# Binding the edge of a strand in an Lrp/AsnC regulator

An exposed protein strand poses a mixed chemical problem. Its backbone needs hydrogen-bond partners in exact alignment, while the side chains around it present both oily and charged surfaces. Here the strand belongs to an Lrp/AsnC family leucine-responsive transcriptional regulator from Rhizobiaceae, and the binder is a 76-residue minibinder. All structures are computed, so read every effect on binding as a prediction rather than a measurement.

Target sequence: MALTKADRNILRLMQQDATITLSELAEQVGLSPSSAQRRLQKLREDKVILRDVSIVDPKKVGGAVSMLVEVELERDRPELLPPFQRWVAETPEVQEAWGTSGRGDYTLVILAQSVDHFDALADRMMELNPNIRKFTTSVVLKTLKRGLVVPVE

Starting binder: GDSEEEKIAREILQEAYEKAKKVLEDEGIDPSTLTIISGEYEDGTPYIEQVQLESSRDTYNSKALSILFDAAKKLN

Folding the sequences together gives this model.
């Protein structure tokens, strides 16, 4: 439950650059290398650090277009919500998906190779999710910031 | 100095908007489902800030988005 100051510093440094050496990590958090290693291992075992992944520049691998898609679902078909959520979880082009209150039911961040690719994906989305009433697509023209960092004091 | 570039950019924006609206109209889609917001750089040259399309099961069309995305690449 409570993380030590050293644990919080480890999390901050690992989120900045997970290739930091154990020696550098230990030095920056004020621990011996053996102590830093044990704390890092504990943070992974306890699922405070869930996994390590690489961040890929989509422009360099054919993912050139991002779309923000606000989806409205039918309120009277709640049995179709779990299949919709599963479709979201299983669709690789859906990079992020959020449930929101007020306007719209869900907001998706979709990364496609082109607008034509998005068109095909939207066709399948509507085919596989009959509870979608409508959706509003915003083309992302400028990415100011994109990241997964959780602030840790 | 930059008024010729500004004029060309405004023509690109206007042409793209009119073409995108025509694509929607030709398919019987209300052009008001398409929203375009433009901005200006410090020198007054326009750019496309936002492109948004509202769609339903029967009114979905991506060609208008493609036209405006291409124009944004030229302007932005």
């Amino acid at each position: 439950m409570a993380l030590t100051k050293a644990d919080r510093n480890i999390l901050r440094l690992m989120q900045q650059d997970a290739t930091i050496t154990l020696s550098e990590l230990a030095e920056q958090v004020g621990l011996s290398p053996s102590s830093a290693q044990r704390r890092l291992q504990k943070l992974r075992e306890d699922k405070v650090i869930l996994r390590d992944v690489s961040i890929v520049d989509p422009k360099k691998v054919g993912g050139a277009v991002s779309m923000l898609v606000e989806v409205e679902l039918e309120r009277d078909r709640p049995e179709l919500l779990p299949p919709f959520q599963r479709w979201v979880a299983e669709t690789p082009e859906v990079q992020e998906a959020w449930g929101t209150s007020g306007r719209g039911d869900y907001t998706l961040v979709i990364l496609a190779q082109s607008v034509d690719h998005f068109d095909a994906l939207a066709d399948r989305m509507m085919e596989l999710n009959p509870n979608i009433r409508k959706f509003t697509t915003s083309v992302v023209l400028k990415t100011l910031k994109r990241g997964l960092v959780v602030p840790v004091e | 100095g930059d008024s010729e570039e500004e004029k060309i950019a405004r023509e690109i924006l206007q042409e793209a908007y009119e073409k995108a609206k025509k694509v929607l109209e030709d398919e019987g889609i209300d052009p008001s489902t398409l929203t375009i917001i433009s901005g200006e750089y410090e020198d007054g040259t326009p750019y496309i800030e936002q492109v948004q399309l509202e769609s339903s099961r029967d009114t979905y069309n991506s060609k208008a988005l493609s036209i405006l995305f291409d124009a944004a690449k030229k302007l932005n």

The binder lays its second strand along target K134 to V139, with a loop and its second helix covering the neighboring surface. Each step makes replacements in the working design, the best so far, and is compared with it.

## The paired strand and its loop

Step 1. Binder S55 pairs backbones with target F135 and rests against it, while S56 grazes target R133 and K134. Is S55L+S56I a better, worse or equivalent binder?

Prediction: far worse. No reliable pose emerges, so there are no new contacts to read. Two bulkier side chains may crowd the strand's end, but their effects cannot be separated.

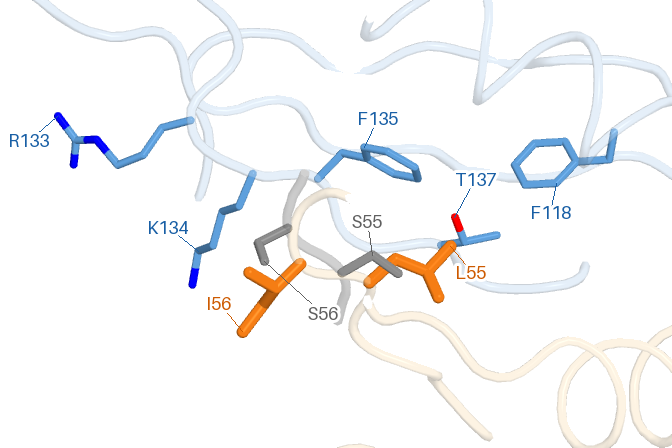
S55L+S56I near target R133, K134 and F135, with old side chains gray, new ones orange and target residues blue. The close-ups each come from a single predicted structure, whose polar contacts are dashed; the text goes by what most predictions agree on, which may be fewer bonds.

Step 2. Binder L53 pairs backbones with target T137. Y60 hydrogen-bonds to target D119 and lies against it, A122 and F135. Does L53V+Y60F bind less well than the working design?

Prediction: no, about as well. V53 keeps the pairing, and F60 contacts target A122, D123, M126 and F135. The tyrosine hydroxyl seems dispensable in this combination.

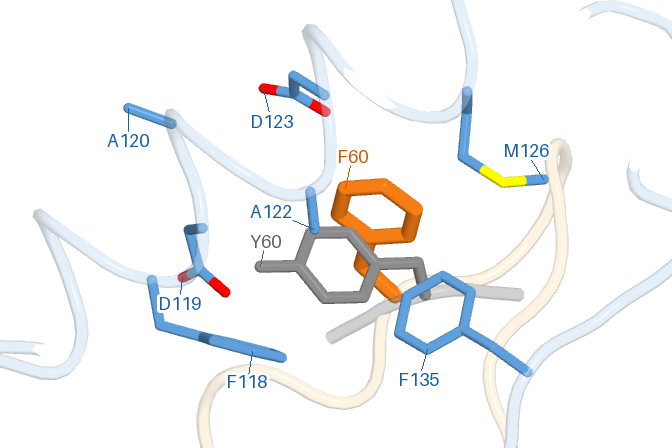
Y60F beside target D119, A122, D123, M126 and F135.

Step 3. Next to binder L53 and its backbone link to target T137, E54 forms a salt bridge with target K134. Is L53N+E54D bad news for binding?

Prediction: yes, binding suffers badly, and no dependable pose is found. Aspartate keeps the charge but may be too short to reach the lysine well, although L53N could also contribute.

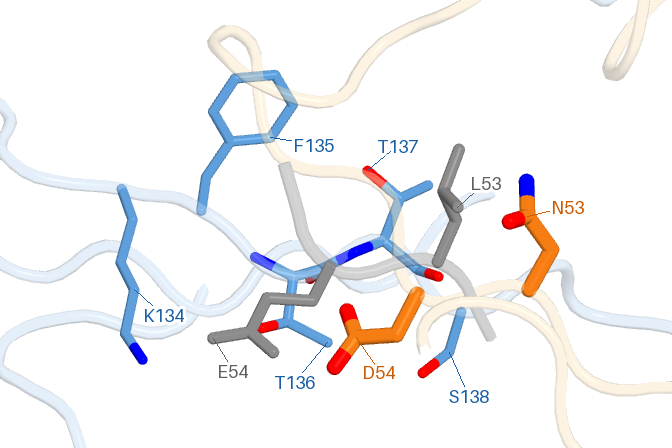
L53N+E54D laid onto the earlier pose, along target K134 to S138.

Step 4. How would L53N alone, at the binder position paired with target T137, change the interaction?

Prediction: it likely wouldn't change its strength. The pose shifts, but N53 keeps the backbone bond. This points to E54D, alone or in combination, as the trouble in step 3.

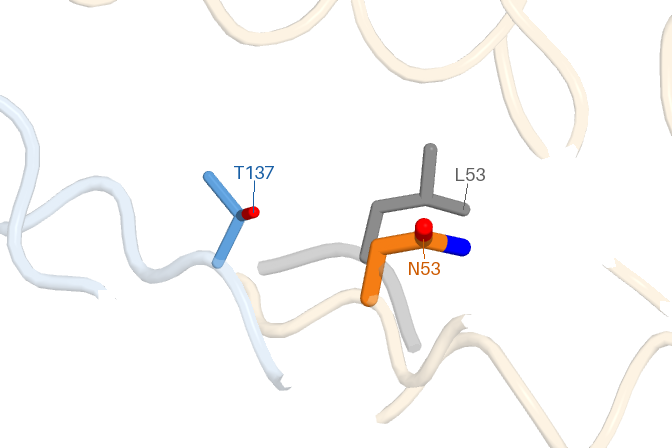
L53N beside target T137.

Step 5. Binder E54 lies against target K134 as well as pairing with its charge. Does binding get worse or better with E54Y?

Prediction: much worse, most likely. Y54 only brushes target T136, T137 and S138, and the binder shifts, losing backbone bonds to target F135 and V139. The salt bridge may help keep the strands aligned.

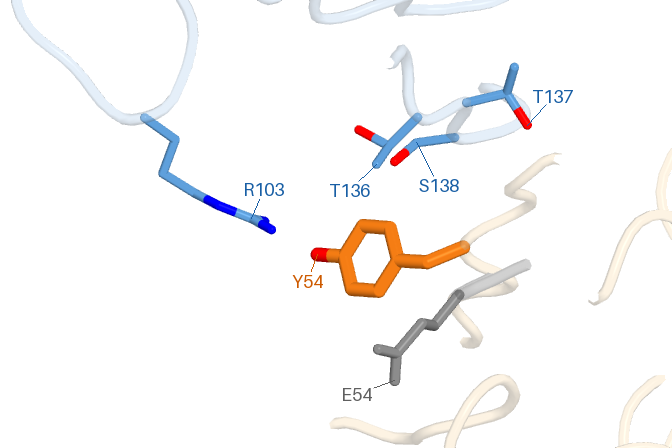
E54Y near target T136, T137 and S138, with the old binder laid onto the new pose.

Step 6. Binder Y60 contacts target D119, A122 and F135, and F69, in the second helix, contacts target V65 and V139. Is Y60K+F69E better, worse or equivalent?

Prediction: equivalent. K60 finds no lasting partner, and E69 lies against target V115. The contacts do not explain why losing both rings costs so little.

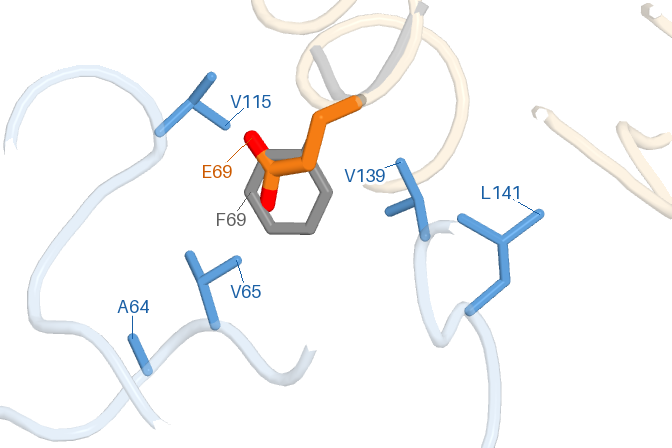
F69E among target V65, V115 and V139.

Step 7. Binder S55 pairs with target F135, while R57 hydrogen-bonds to the backbone of target M126, P130 and I132. Does S55L+R57Y bind less well?

Prediction: yes, less well. In a shifted pose, L55 keeps the pairing, but Y57 merely rests on target M126. Tyrosine cannot reproduce arginine's fan of hydrogen-bond donors, a plausible cost, though S55L may share the blame.

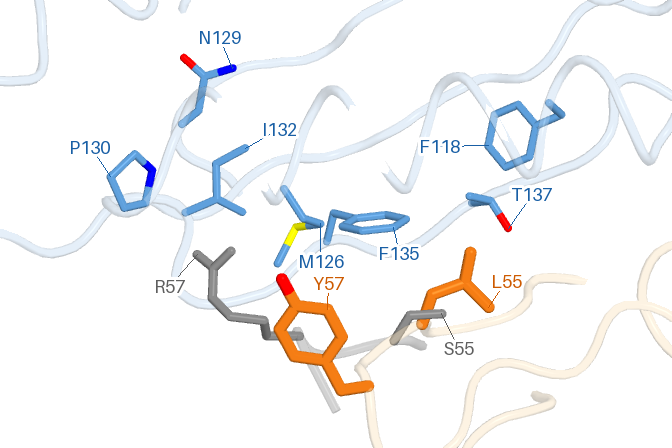
S55L+R57Y near target M126, P130, I132 and F135.

## The strand beside the target's hydrophobic stretch

Step 8. Binder Q50, in the second strand, makes only glancing contact with target L141. Is Q50A bad news?

Prediction: no, good news, as binding rises. A50 sits against target V140, and the pose shifts so that binder E49 pairs backbones with target L141. A small nonpolar side chain probably lets this end settle closer. Q50A joins the working design.

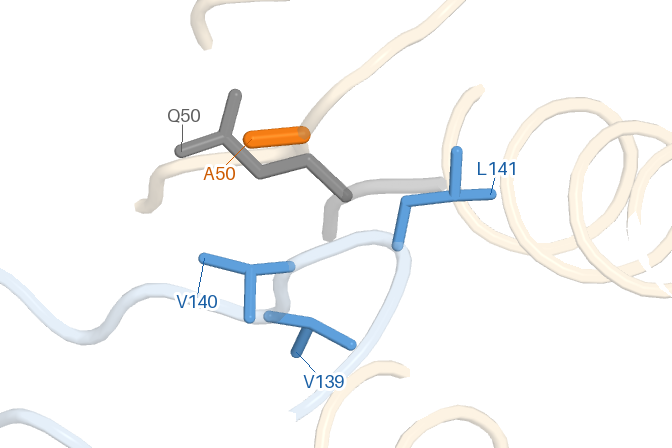
Q50A beside target V139, V140 and L141.

Step 9. Binder L53 still bonds to target T137 through its backbone. How would L53S change the interaction?

Prediction: it would weaken it greatly. S53 keeps that bond, while binder A9 loses touch with target L141. The contacts hardly explain the size of the drop, since valine and asparagine were tolerated earlier. Serine may be too small to support the strand in this newer design.

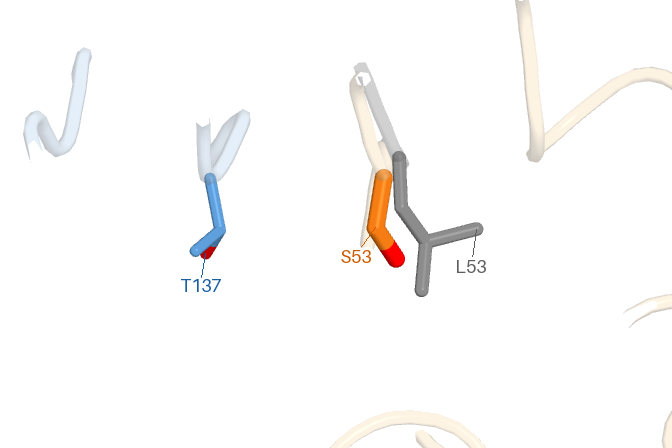
L53S beside target T137.

Step 10. Binder V51 pairs backbones with target V139, and S56 skims target M126, R133 and K134. Does binding get worse or better with V51L+S56T?

Prediction: better, most likely. L51 adds side-chain packing on target V139, and T56 rests against target K134, although the E49 backbone bond disappears. Both slightly larger residues may fill gaps, and neither can take sole credit. Both enter the working design.

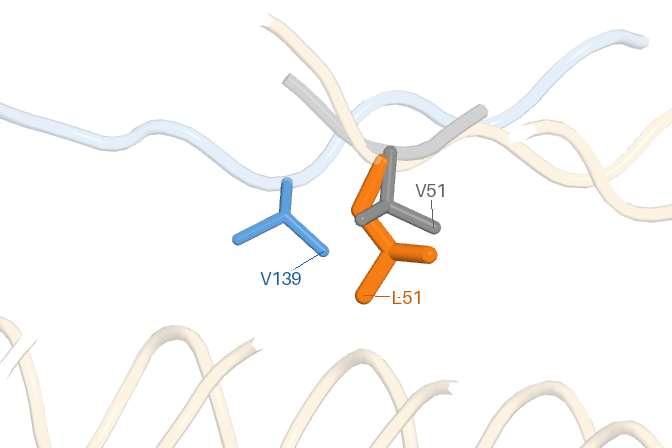
V51L beside target V139.

Step 11. Binder E27, in the first helix, has no lasting target contact, and E49 just grazes target L141. Is E27D+E49L better, worse or equivalent?

Prediction: equivalent. D27 stays clear of the target and L49 still only grazes L141, so neither side chain seems placed to matter.

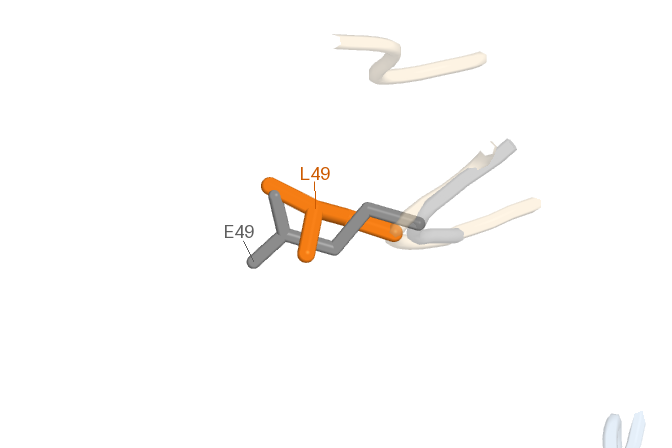
E49L, with no target residue close enough to draw.

## The second helix and the neighboring strand

Step 12. Binder L68 lies against target V139, and L75 against target L141. Does L68I+L75D bind less well?

Prediction: yes, far less well. I68 keeps its contact, but D75 scarcely reaches target L141, and binder L51 loses its hold on target V139. A charge beside this oily patch is the likelier culprit, though it is not tested alone.

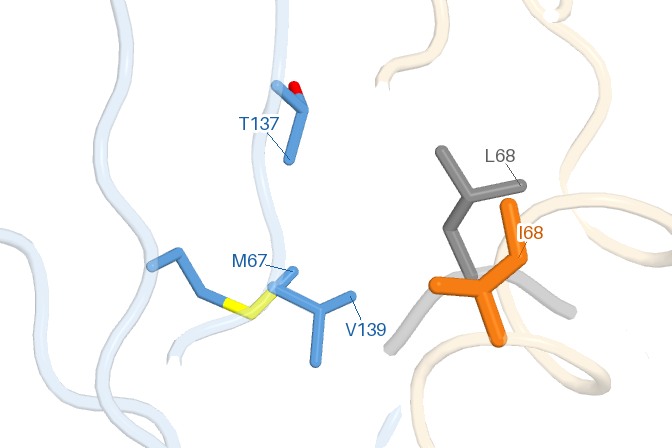
L68I near target M67, T137 and V139.

Step 13. Binder E54 holds its salt bridge to target K134, and N76, just beyond the helix, hydrogen-bonds to the backbone of target V140. Is E54L+N76K bad news?

Prediction: yes, binding suffers. L54 still touches target K134 but has no charge to offer, and K76 only brushes target K59 and S66. Either lost polar interaction could be responsible.

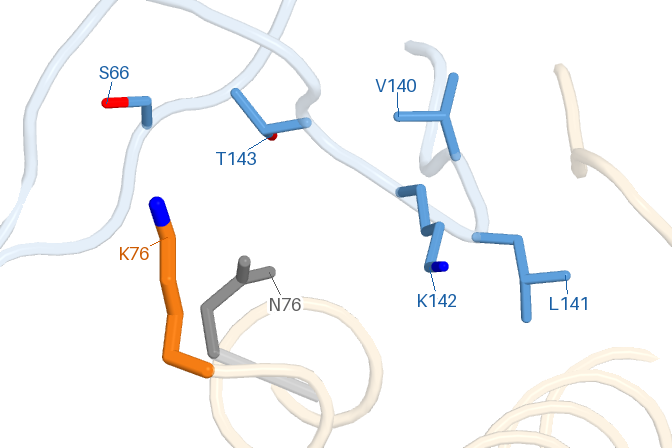
N76K near target S66, V140 and L141.

Step 14. How would E54K, reversing the binder charge that faces target K134, change the interaction?

Prediction: it would weaken it greatly. K54 ends up loosely near target E70 and T136 to S138. The strand slips, with binder S55 now pairing with target T137 and L51 parting from target V139. Repulsion between the lysines plausibly helps drive this change of register.

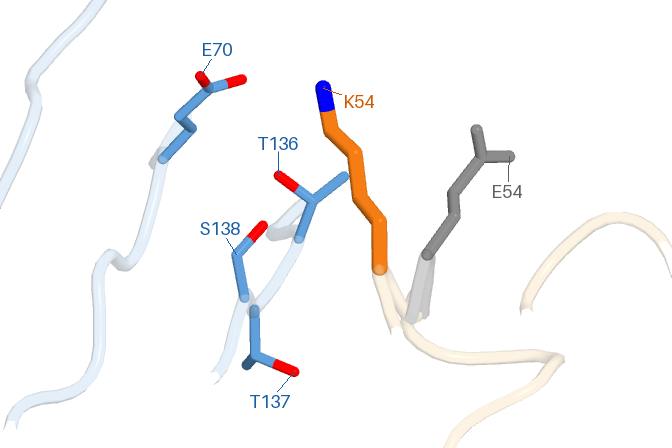
E54K near target E70, T136, T137 and S138, with the old binder laid onto the new pose.

Step 15. Binder Y60 now covers target A122, D123, M126 and F135 and hydrogen-bonds to D123. F69 nestles among target V65, M67, A112, S114, V115 and F118. Does binding get worse or better with Y60T+F69H?

Prediction: much worse, most likely. T60 hardly reaches target F135, and H69 loses target M67 and A112. Step 6 replaced both rings with little effect, so they may matter more in the present pose, or these particular substitutes may fit poorly.

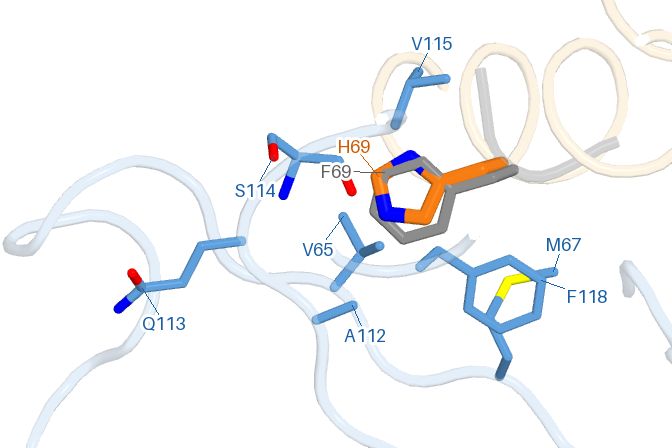
F69H among target V65, M67, A112, S114, V115 and F118.

## Around the rim of the interface

Step 16. Binder E49 lies at the fringe of target L141. Is E49L by itself better, worse or equivalent?

Prediction: equivalent. L49 remains at the fringe, as in step 11. Added hydrophobicity presumably gains nothing unless it is buried.

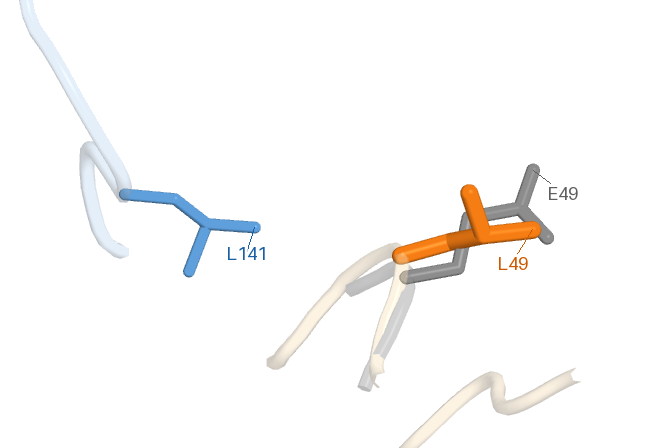
E49L near target L141.

Step 17. Binder L51 both pairs with and presses against target V139, while A72 lightly touches target V65 to M67, V139 and V140. Does L51A+A72S bind less well?

Prediction: yes, less well. A51 retains the backbone bond but loses the packing, and S72 gains a hydrogen bond to the backbone of target V140. The lost nonpolar contact may outweigh that gain, though serine could carry its own cost.

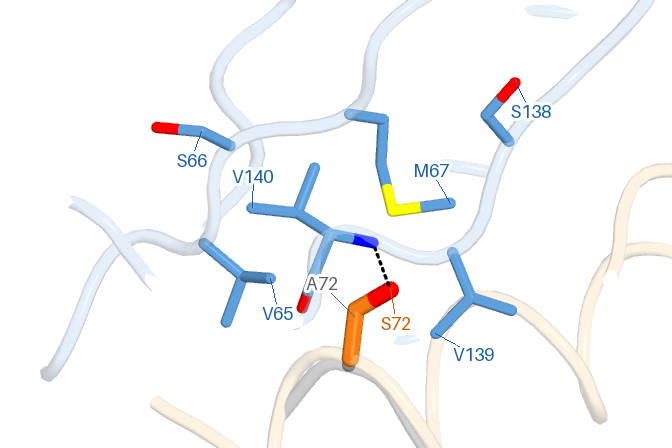
A72S near target V65, M67, V139 and V140.

Step 18. Binder S66, in the second helix, skims target V115 and D119. Is S66A bad news?

Prediction: no, it is neutral news. A66 still skims target V115, which suggests the hydroxyl contributes little.

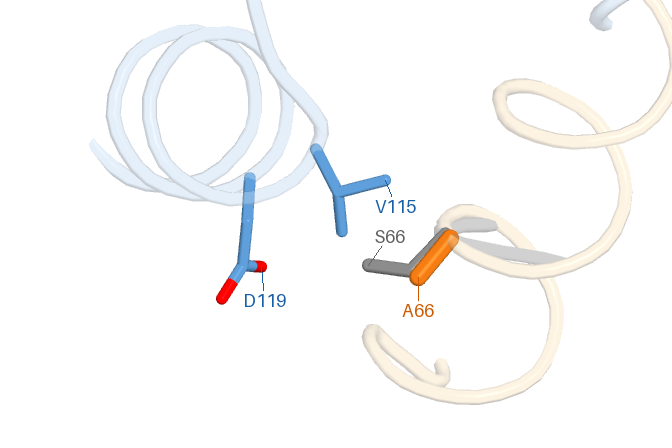
S66A near target V115 and D119.

Step 19. Binder K22, in the first helix, makes no sustained target contact. How would K22Q change the interaction?

Prediction: it likely wouldn't. Q22 also stays off the target, so the lost charge presumably has little to act on.

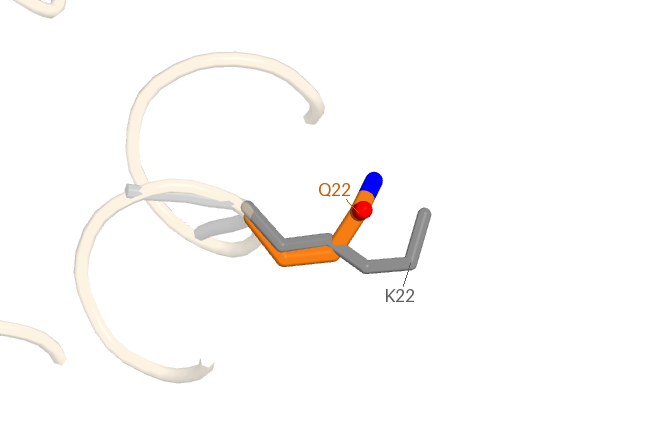
K22Q, with no target residue close enough to draw.

## What this target wants

The best design overall carries Q50A+V51L+S56T. Its modelled interface is confident, and it is predicted to bind far better than the starting design.

Final binder: GDSEEEKIAREILQEAYEKAKKVLEDEGIDPSTLTIISGEYEDGTPYIEALQLESTRDTYNSKALSILFDAAKKLN

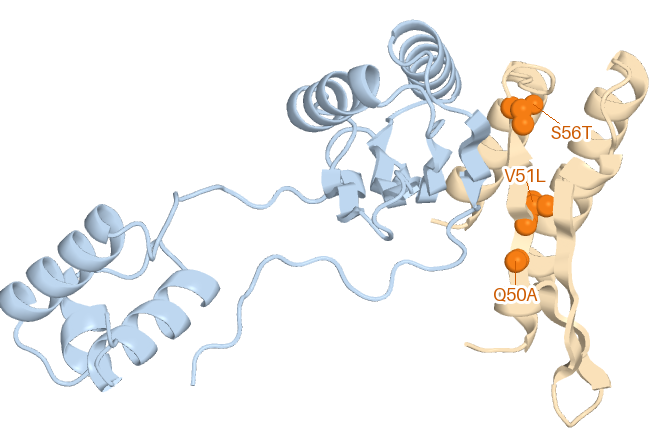
The whole final complex, with the target pale blue, the binder pale orange and side chains that differ from the start as orange spheres.

The predictions favor a strand held in register, with binder positions 51, 53 and 55 pairing backbones with target V139, T137 and F135. Binder 54 should be glutamate, facing target K134, since every variant that changes it is predicted to bind worse. Alanine suits binder 50, and leucine at 51 works well together with threonine at 56. Binder 53 accepts leucine and, in the starting design, valine or asparagine.

Around the strand, the models favor nonpolar binder side chains at 68 and 75 against target V139 and L141, arginine at 57 bonding to the backbone around target M126 to P130, and asparagine at 76 reaching target V140. In the final pose, binder Y60 covers target A122, M126 and F135, and F69 fills the patch around target V65, M67 and F118. The evidence for these positions comes from paired replacements and is less certain. Binder 22, 27, 49 and 66 tolerate the changes tried.

The predictions argue against serine at binder 53 and against giving up the salt bridge at 54. More tentatively, they disfavor a charge at 75, a tiny side chain at 51, and bulky hydrophobic residues at 55 and 56 together.